# Designing an antibody Fv against the bacterial sulfur carrier protein CysO

Target: MSVNVRIPTILRTYTGGQAEVPAEGSTLAEVIESLEKNHPGIAARVLDDQGKLRRFVNVYVNDDDVRFEQGLDTATPQGAGVSIIPAVAGG

Starting Fv, with VH and VL each numbered sequentially: VH: EVQLLESGGGVVQPGGSLRLSCAASGFTFSTDPMNWVRQAPGRGLEWVSAISPNSVNIYYADSVKGRFTISRDNSKNTLYLQMNSLRAEDTAVYYCAKEPDYLRLLNGEGESDYWGQGTLVTVSS VL: DIVMTQSPLSLPVTPGEPASISCRSSQSLLDDDGLNLLDWYLQKPGQSPQLLIYLASYRFSGVPDRFSGSGSGTDFTLKISRVEAEDVGVYYCMQSLQYPYTFGQGTRLEIK

Structure prediction before any mutation:
Amino acid sequence: MSVNVRIPTILRTYTGGQAEVPAEGSTLAEVIESLEKNHPGIAARVLDDQGKLRRFVNVYVNDDDVRFEQGLDTATPQGAGVSIIPAVAGG
Amino acid sequence: EVQLLESGGGVVQPGGSLRLSCAASGFTFSTDPMNWVRQAPGRGLEWVSAISPNSVNIYYADSVKGRFTISRDNSKNTLYLQMNSLRAEDTAVYYCAKEPDYLRLLNGEGESDYWGQGTLVTVSS
Amino acid sequence: DIVMTQSPLSLPVTPGEPASISCRSSQSLLDDDGLNLLDWYLQKPGQSPQLLIYLASYRFSGVPDRFSGSGSGTDFTLKISRVEAEDVGVYYCMQSLQYPYTFGQGTRLEIK
């Protein structure tokens, strides 16, 4: 499955400044693995040391918040849009 | 403990070359983008160059483009700056620096933004 | 290139009094997620720069709460509510929105 991943500005140092990058995977977990292969360091910013999504990192697959789906097991169909969005604490 | 130790500075004539090294420890060097930043004596900070973890994305300040080459060896946890065609205006303390990890910081994971102690490069006749 | 302009460049302060440093960028540093890619560094005499404030308003770990950052877009402020002798040094703002990363000229804070 080929998907497009939207990268927040604070992670674009890992993607050469690209706001969107292609990735491969049939689940979000596989998509993150694909991102790490091509953009080393990015998985450690999105996942904690137990391999779970960090608490203040939101991920959407076609506008669905994966925390209300199957989390990292959420399906990523062909052409899906995946968005990584930092949770902003009030300031 | 994160540590960054620069070396290779010295005195060189205009047109000469130097290679700076930065030995890294206390973090996973291979997954972090790295930077060189310099400071001329009595002057402000100037970003010089950056390199991505896999060396695919490399950036230079216009003032050094074509003369300096940044590189890294992840198997040795070492960052390099090859400086050629040196000019008097390249005289500075050169720092190697790891960038703030904003997502870890926002999530309350107190990873440091870390700079080495710097190494002095003097370009004079 | 994004030009970062600081004022004042020299800031003599009486101990115990507040201090305020302005930083202006030539274009907005606000990203689509509502974050301002603006950091503040302090370089104490004889030392390497150290991070004080990240993303305009967040204090780095161990930074005293007398330091605060504010602002958005193109106008940013660093405030020290009560200056102490240990706060002496040069303060820099830096944008990390895009390469090349750029610094303000620096503000030298001194005890008068």

All structures and outcomes here are computed predictions, not measurements.

## Trial 1

The first substitutions are VH T31E/Y59F. VH T31 rests against target G41, and VH Y59 hydrogen-bonds to the target G16 backbone.

Predicted binding is improved, and the pair enters the running best. VH E31 adds a backbone hydrogen bond to target R45, perhaps offsetting its nearness to the like-charged target E36. VH F59 packs against target G16, so the hydroxyl seems dispensable.

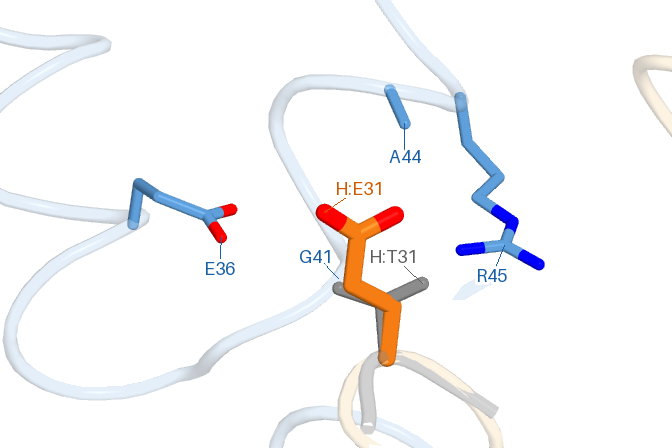
VH T31E with target E36, G41, A44 and R45; close-ups show the old side chain gray, the new orange and the target blue. The close-ups each come from a single predicted structure, whose polar contacts are dashed; the description keeps to bonds found in a majority of the models.

## Trial 2

VH P53I replaces a proline lying against target Y14 and P40, while VL Y58D replaces a tyrosine grazing target V88 and A89.

The variant ranks far lower than the running best. VH I53 loses target Y14, and VL D58 finds no stable partner. Proline's compact ring may fit this spot better.

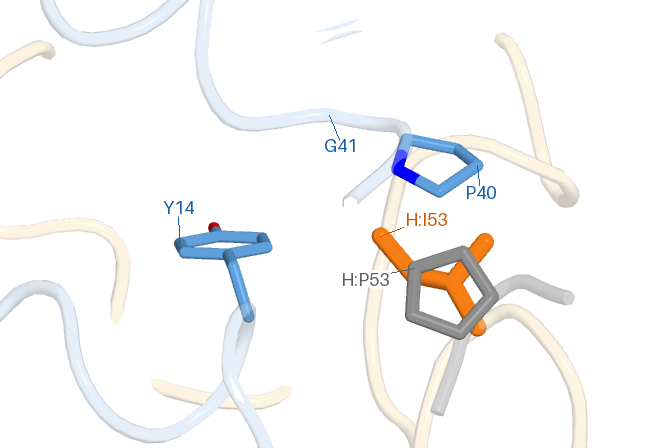
VH P53I with target Y14, P40 and G41.

## Trial 3

This trial combines VH N54V with VL L35R. The asparagine contacts target P40 and hydrogen-bonds to the target N38 backbone; the leucine covers target I10, P86 and V88.

Together they are predicted to weaken binding greatly. Valine cannot supply the side-chain hydrogen bond. Arginine reaches the target A87 backbone but leaves target I10, probably a poor trade on a nonpolar patch.

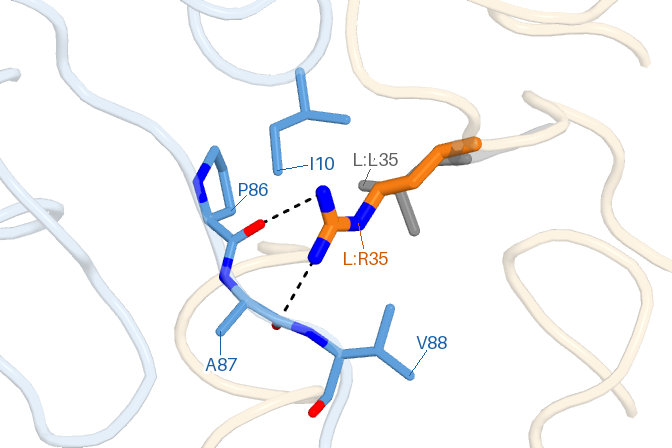
VL L35R with target I10, P86, A87 and V88.

## Trial 4

VH E99H/D101W and VL D33Q remove acids that, respectively, hydrogen-bond to target T13 and form salt bridges with target R45 and R6.

The design underperforms severely in silico. Its placement is too uncertain to read contacts from, though lost charge pairing is a plausible cause.

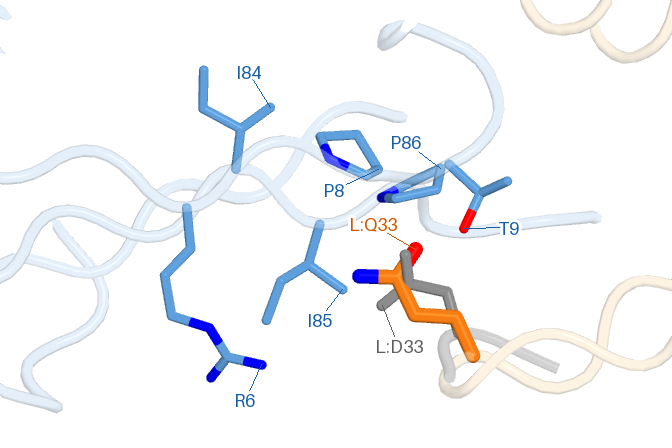
VL D33Q with target R6, P8, T9, I84, I85 and P86.

## Trial 5

In VH P33R/L103P, the original proline touches target T13 and Y14, and the leucine nestles among target I10, L11, R45 and V57.

Predicted binding is sharply reduced. VH R33 loses target Y14, VH P103 loses target V57, and VH E99 no longer bonds to target T13. Packing probably suffers, and the new proline may distort CDR-H3.

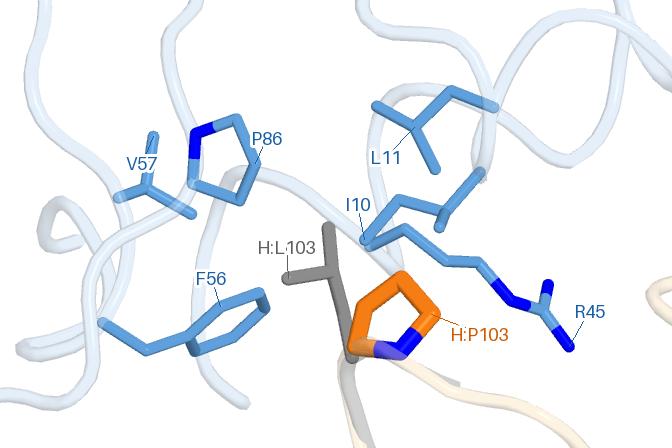
VH L103P with target I10, L11, R45, F56, V57 and P86.

## Trial 6

Next come VH D32E/L103I and VL D32E. VH D32 pairs with target R45, VH L103 occupies the pocket beside target I10, and VL D32 only brushes target R6.

This set outperforms the running best in silico and replaces it. VH E32 keeps its salt bridge, and VH I103 trades target L11 for R54. VL E32 now hydrogen-bonds to target T9 and pairs with target R12. Its longer reach may explain the gain, although no substitution is tested alone.

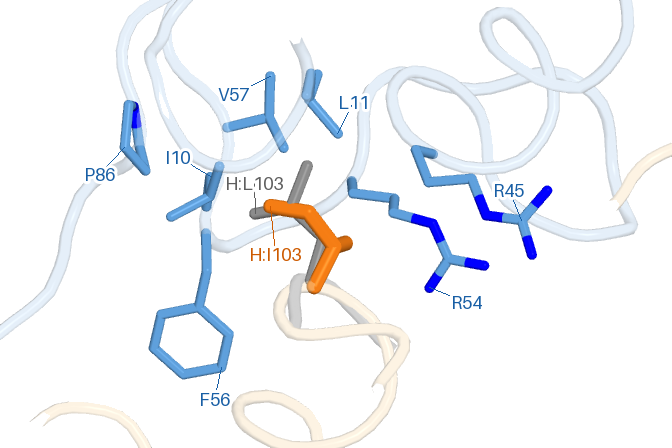
VH L103I with target I10, L11, R45, R54, F56, V57 and P86.

## Trial 7

VH I103V shortens the pocket residue, alongside VL D31E/L97H. VL D31 hydrogen-bonds to target T9, which VL L97 scarcely meets.

The combination ranks lower. VH V103 touches target L11 but loses target R54 and V57, suggesting an underfilled pocket. VL E31 merely takes over target R12 from VL E32, while VL Y99 loses its bond to target T13.

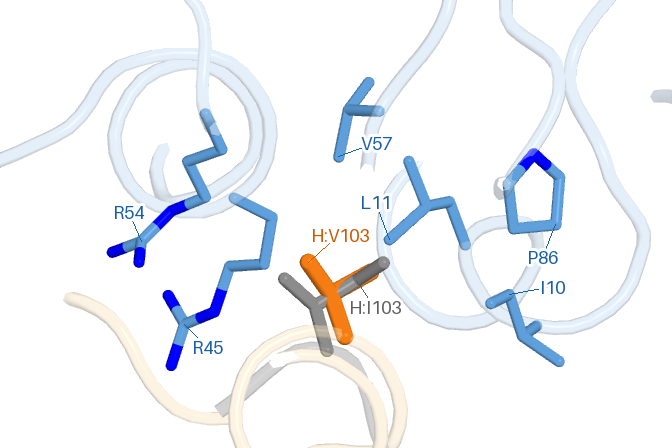
VH I103V with target I10, L11, R45, R54, V57 and P86.

## Trial 8

VH Y102D replaces a ring resting on target I10, and VL E32D shortens the acid that engages target T9 and R12.

These substitutions are predicted to diminish binding. VL D32 loses both partners, supporting the value of glutamate's length. VH D102 still touches target I10, but a charge probably suits that nonpolar neighbor poorly.

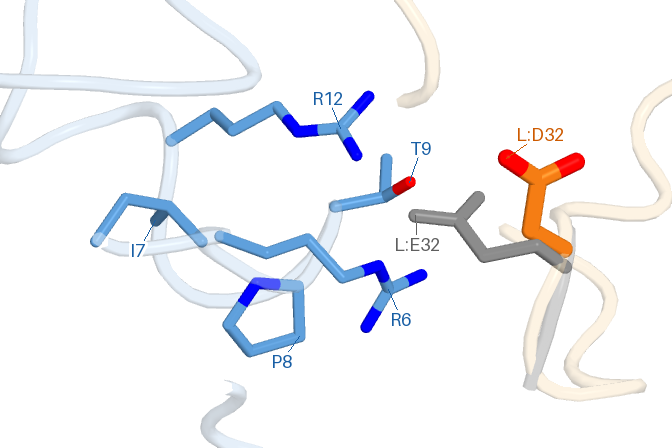
VL E32D with target R6, I7, P8, T9 and R12.

## Trial 9

VH I103F enlarges the pocket residue. It comes with VL Y58L/Y99D, replacing tyrosines that respectively skim target V88 and A89 and hydrogen-bond to target T13.

Predicted binding is reduced. VH F103 spreads to target P8, L11 and P86, but neither new VL residue holds a contact. Those losses may outweigh the added packing, or the ring may fit poorly.

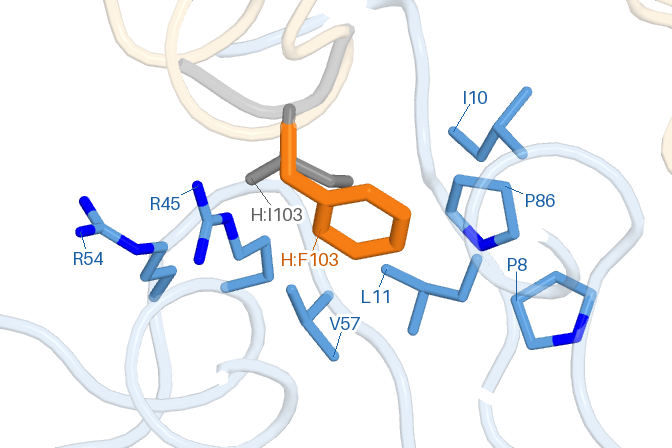
VH I103F with target P8, I10, L11, R45, R54, V57 and P86.

## Trial 10

VH S30F and VL Y101N alter residues that make only glancing contact with target P40 and T13, respectively.

Predicted binding is essentially unchanged, and the running best stands. Neither replacement engages the target appreciably, so both positions appear peripheral.

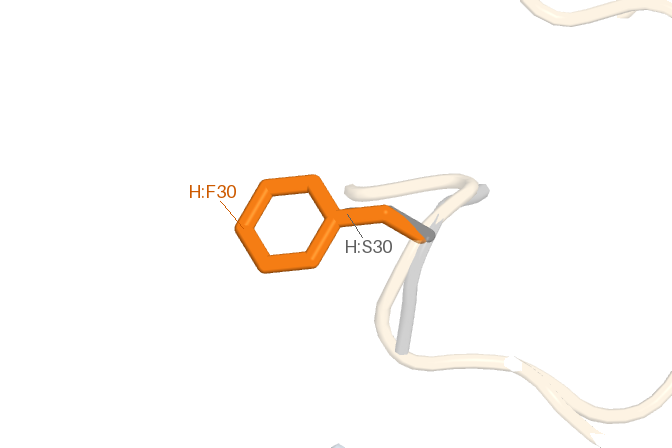
VH S30F, with no target residue close enough to draw.

## Trial 11

VH Y102M and VL Y58L exchange tyrosines for aliphatic residues, the first against target I10 and the second near target V88 and A89.

The pair underperforms in silico. Methionine retains target I10, while leucine again makes no lasting contact. The contacts explain little here; the flat rings may simply fit better.

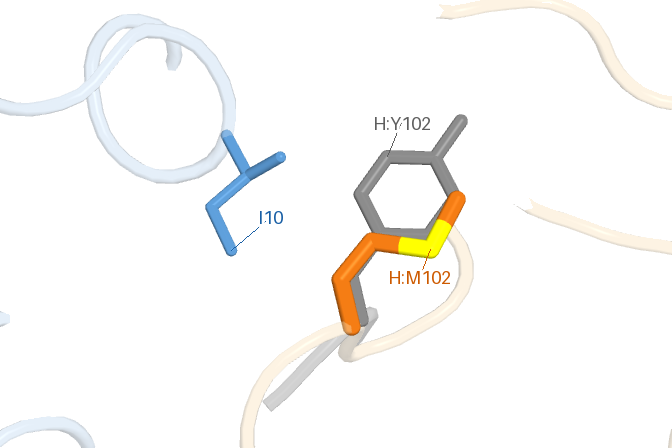
VH Y102M with target I10.

## Trial 12

VH E99Y/Y102I/N107V changes CDR-H3 residues that contact target T13, I10 and F56, respectively.

The variant ranks much lower. VH I102 and V107 keep those partners, but VH Y99 does not engage the target. Losing glutamate's hydrogen bond to target T13 may contribute.

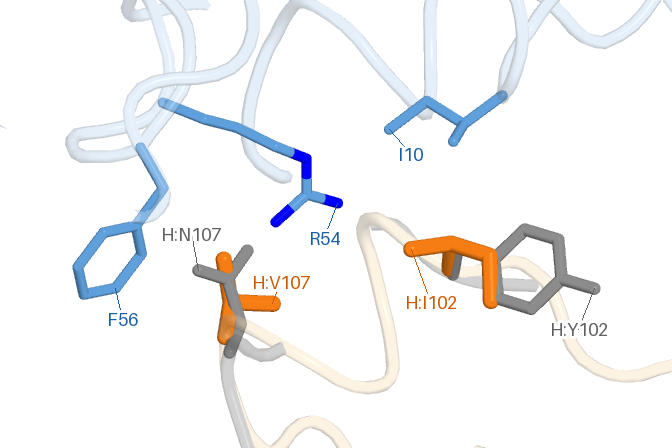
VH N107V and Y102I with target I10, R54 and F56.

## Trial 13

In VH N57Y/N107S, the first asparagine hydrogen-bonds to the target G16 backbone and the second leans on target F56.

The pair is predicted to strengthen binding and is carried forward. VH Y57 lies across target T15, G16 and H39 and hydrogen-bonds to target Q18, while VH S107 keeps target F56. Tyrosine's broad ring and hydroxyl are the likelier source of the gain, though serine may contribute.

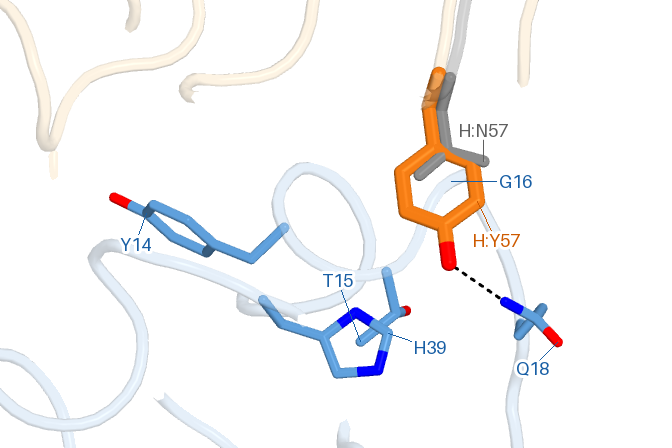
VH N57Y with target Y14, T15, G16, Q18 and H39.

## Trial 14

VH Y102R and VL D31S replace the ring on target I10 and an acid hydrogen-bonded to target T9.

The design ranks below the running best. VH R102 loses its hold, and VL S31 touches target T9 without the hydrogen bond. Added positive charge probably suits this arginine-rich surface poorly.

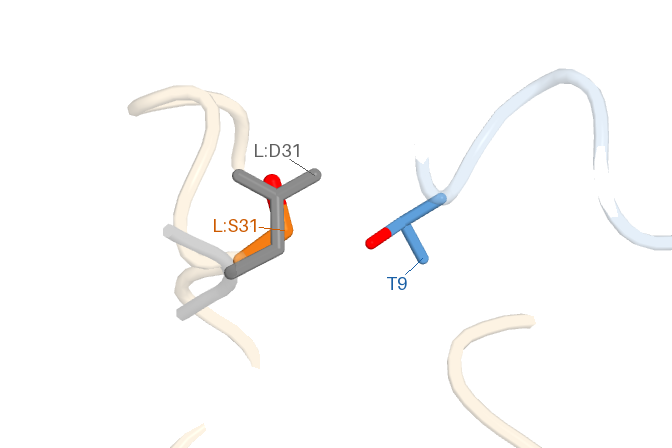
VL D31S with target T9.

## Trial 15

VH I103F/L106K changes the pocket isoleucine and a leucine loosely adjoining target I10, F56 and V88.

Predicted binding is greatly reduced. Phenylalanine gains target F56 and P86 but loses target R54, and lysine packs on target F56 and bonds to the target A87 backbone. Meanwhile, hydrogen bonds from VH N54 and E99 disappear, suggesting that bulk or charge shifts the interface.

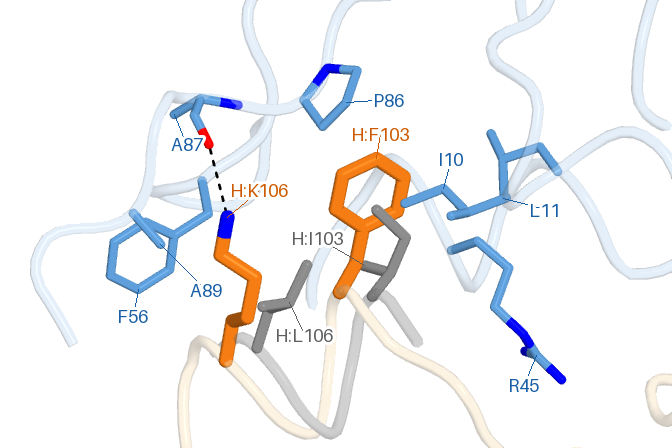
VH I103F/L106K with target I10, L11, R45, F56, P86, A87 and A89.

## What the predictions favor

The overall best comes from trial 13 and ranks far higher than the start. It carries VH T31E/D32E/N57Y/Y59F/L103I/N107S and VL D32E.

Final sequence: VH: EVQLLESGGGVVQPGGSLRLSCAASGFTFSEEPMNWVRQAPGRGLEWVSAISPNSVYIFYADSVKGRFTISRDNSKNTLYLQMNSLRAEDTAVYYCAKEPDYIRLLSGEGESDYWGQGTLVTVSS VL: DIVMTQSPLSLPVTPGEPASISCRSSQSLLDEDGLNLLDWYLQKPGQSPQLLIYLASYRFSGVPDRFSGSGSGTDFTLKISRVEAEDVGVYYCMQSLQYPYTFGQGTRLEIK

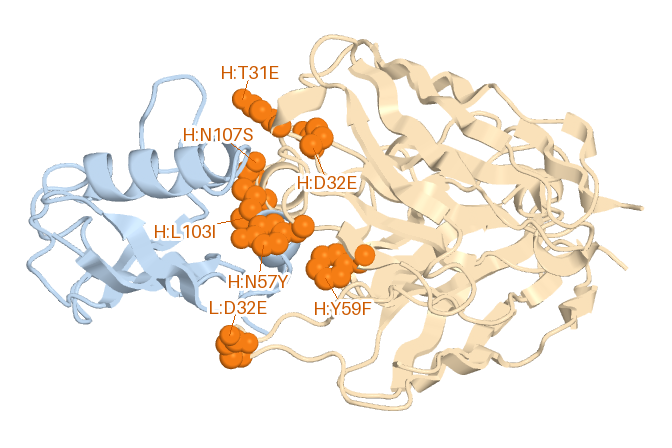
The final complex, with the target pale blue, the binder pale orange and side chains that differ from the start as orange spheres.

The predictions favor nonpolar packing around target I10, with a medium aliphatic residue at VH 103, tyrosine at VH 102 and leucine at VL 35. Acids meet the surrounding arginines: VH E32 and D101 at target R45, VH E109 at target R54, and VL E32 and D33 at target R6, with VL E32 also reaching target R12.

VH P33 and P53 cover target Y14, and VH Y57 spans the loop around target G16. Hydrogen bonds from VH N54 to target N38, VH E99 and VL Y99 to target T13, and VL D31 to target T9 appear worth keeping.

Because substitutions come in groups, individual preferences remain inferences. The predictions discourage removing those acids, placing charges on the nonpolar patch, and making VH 103 much smaller or larger.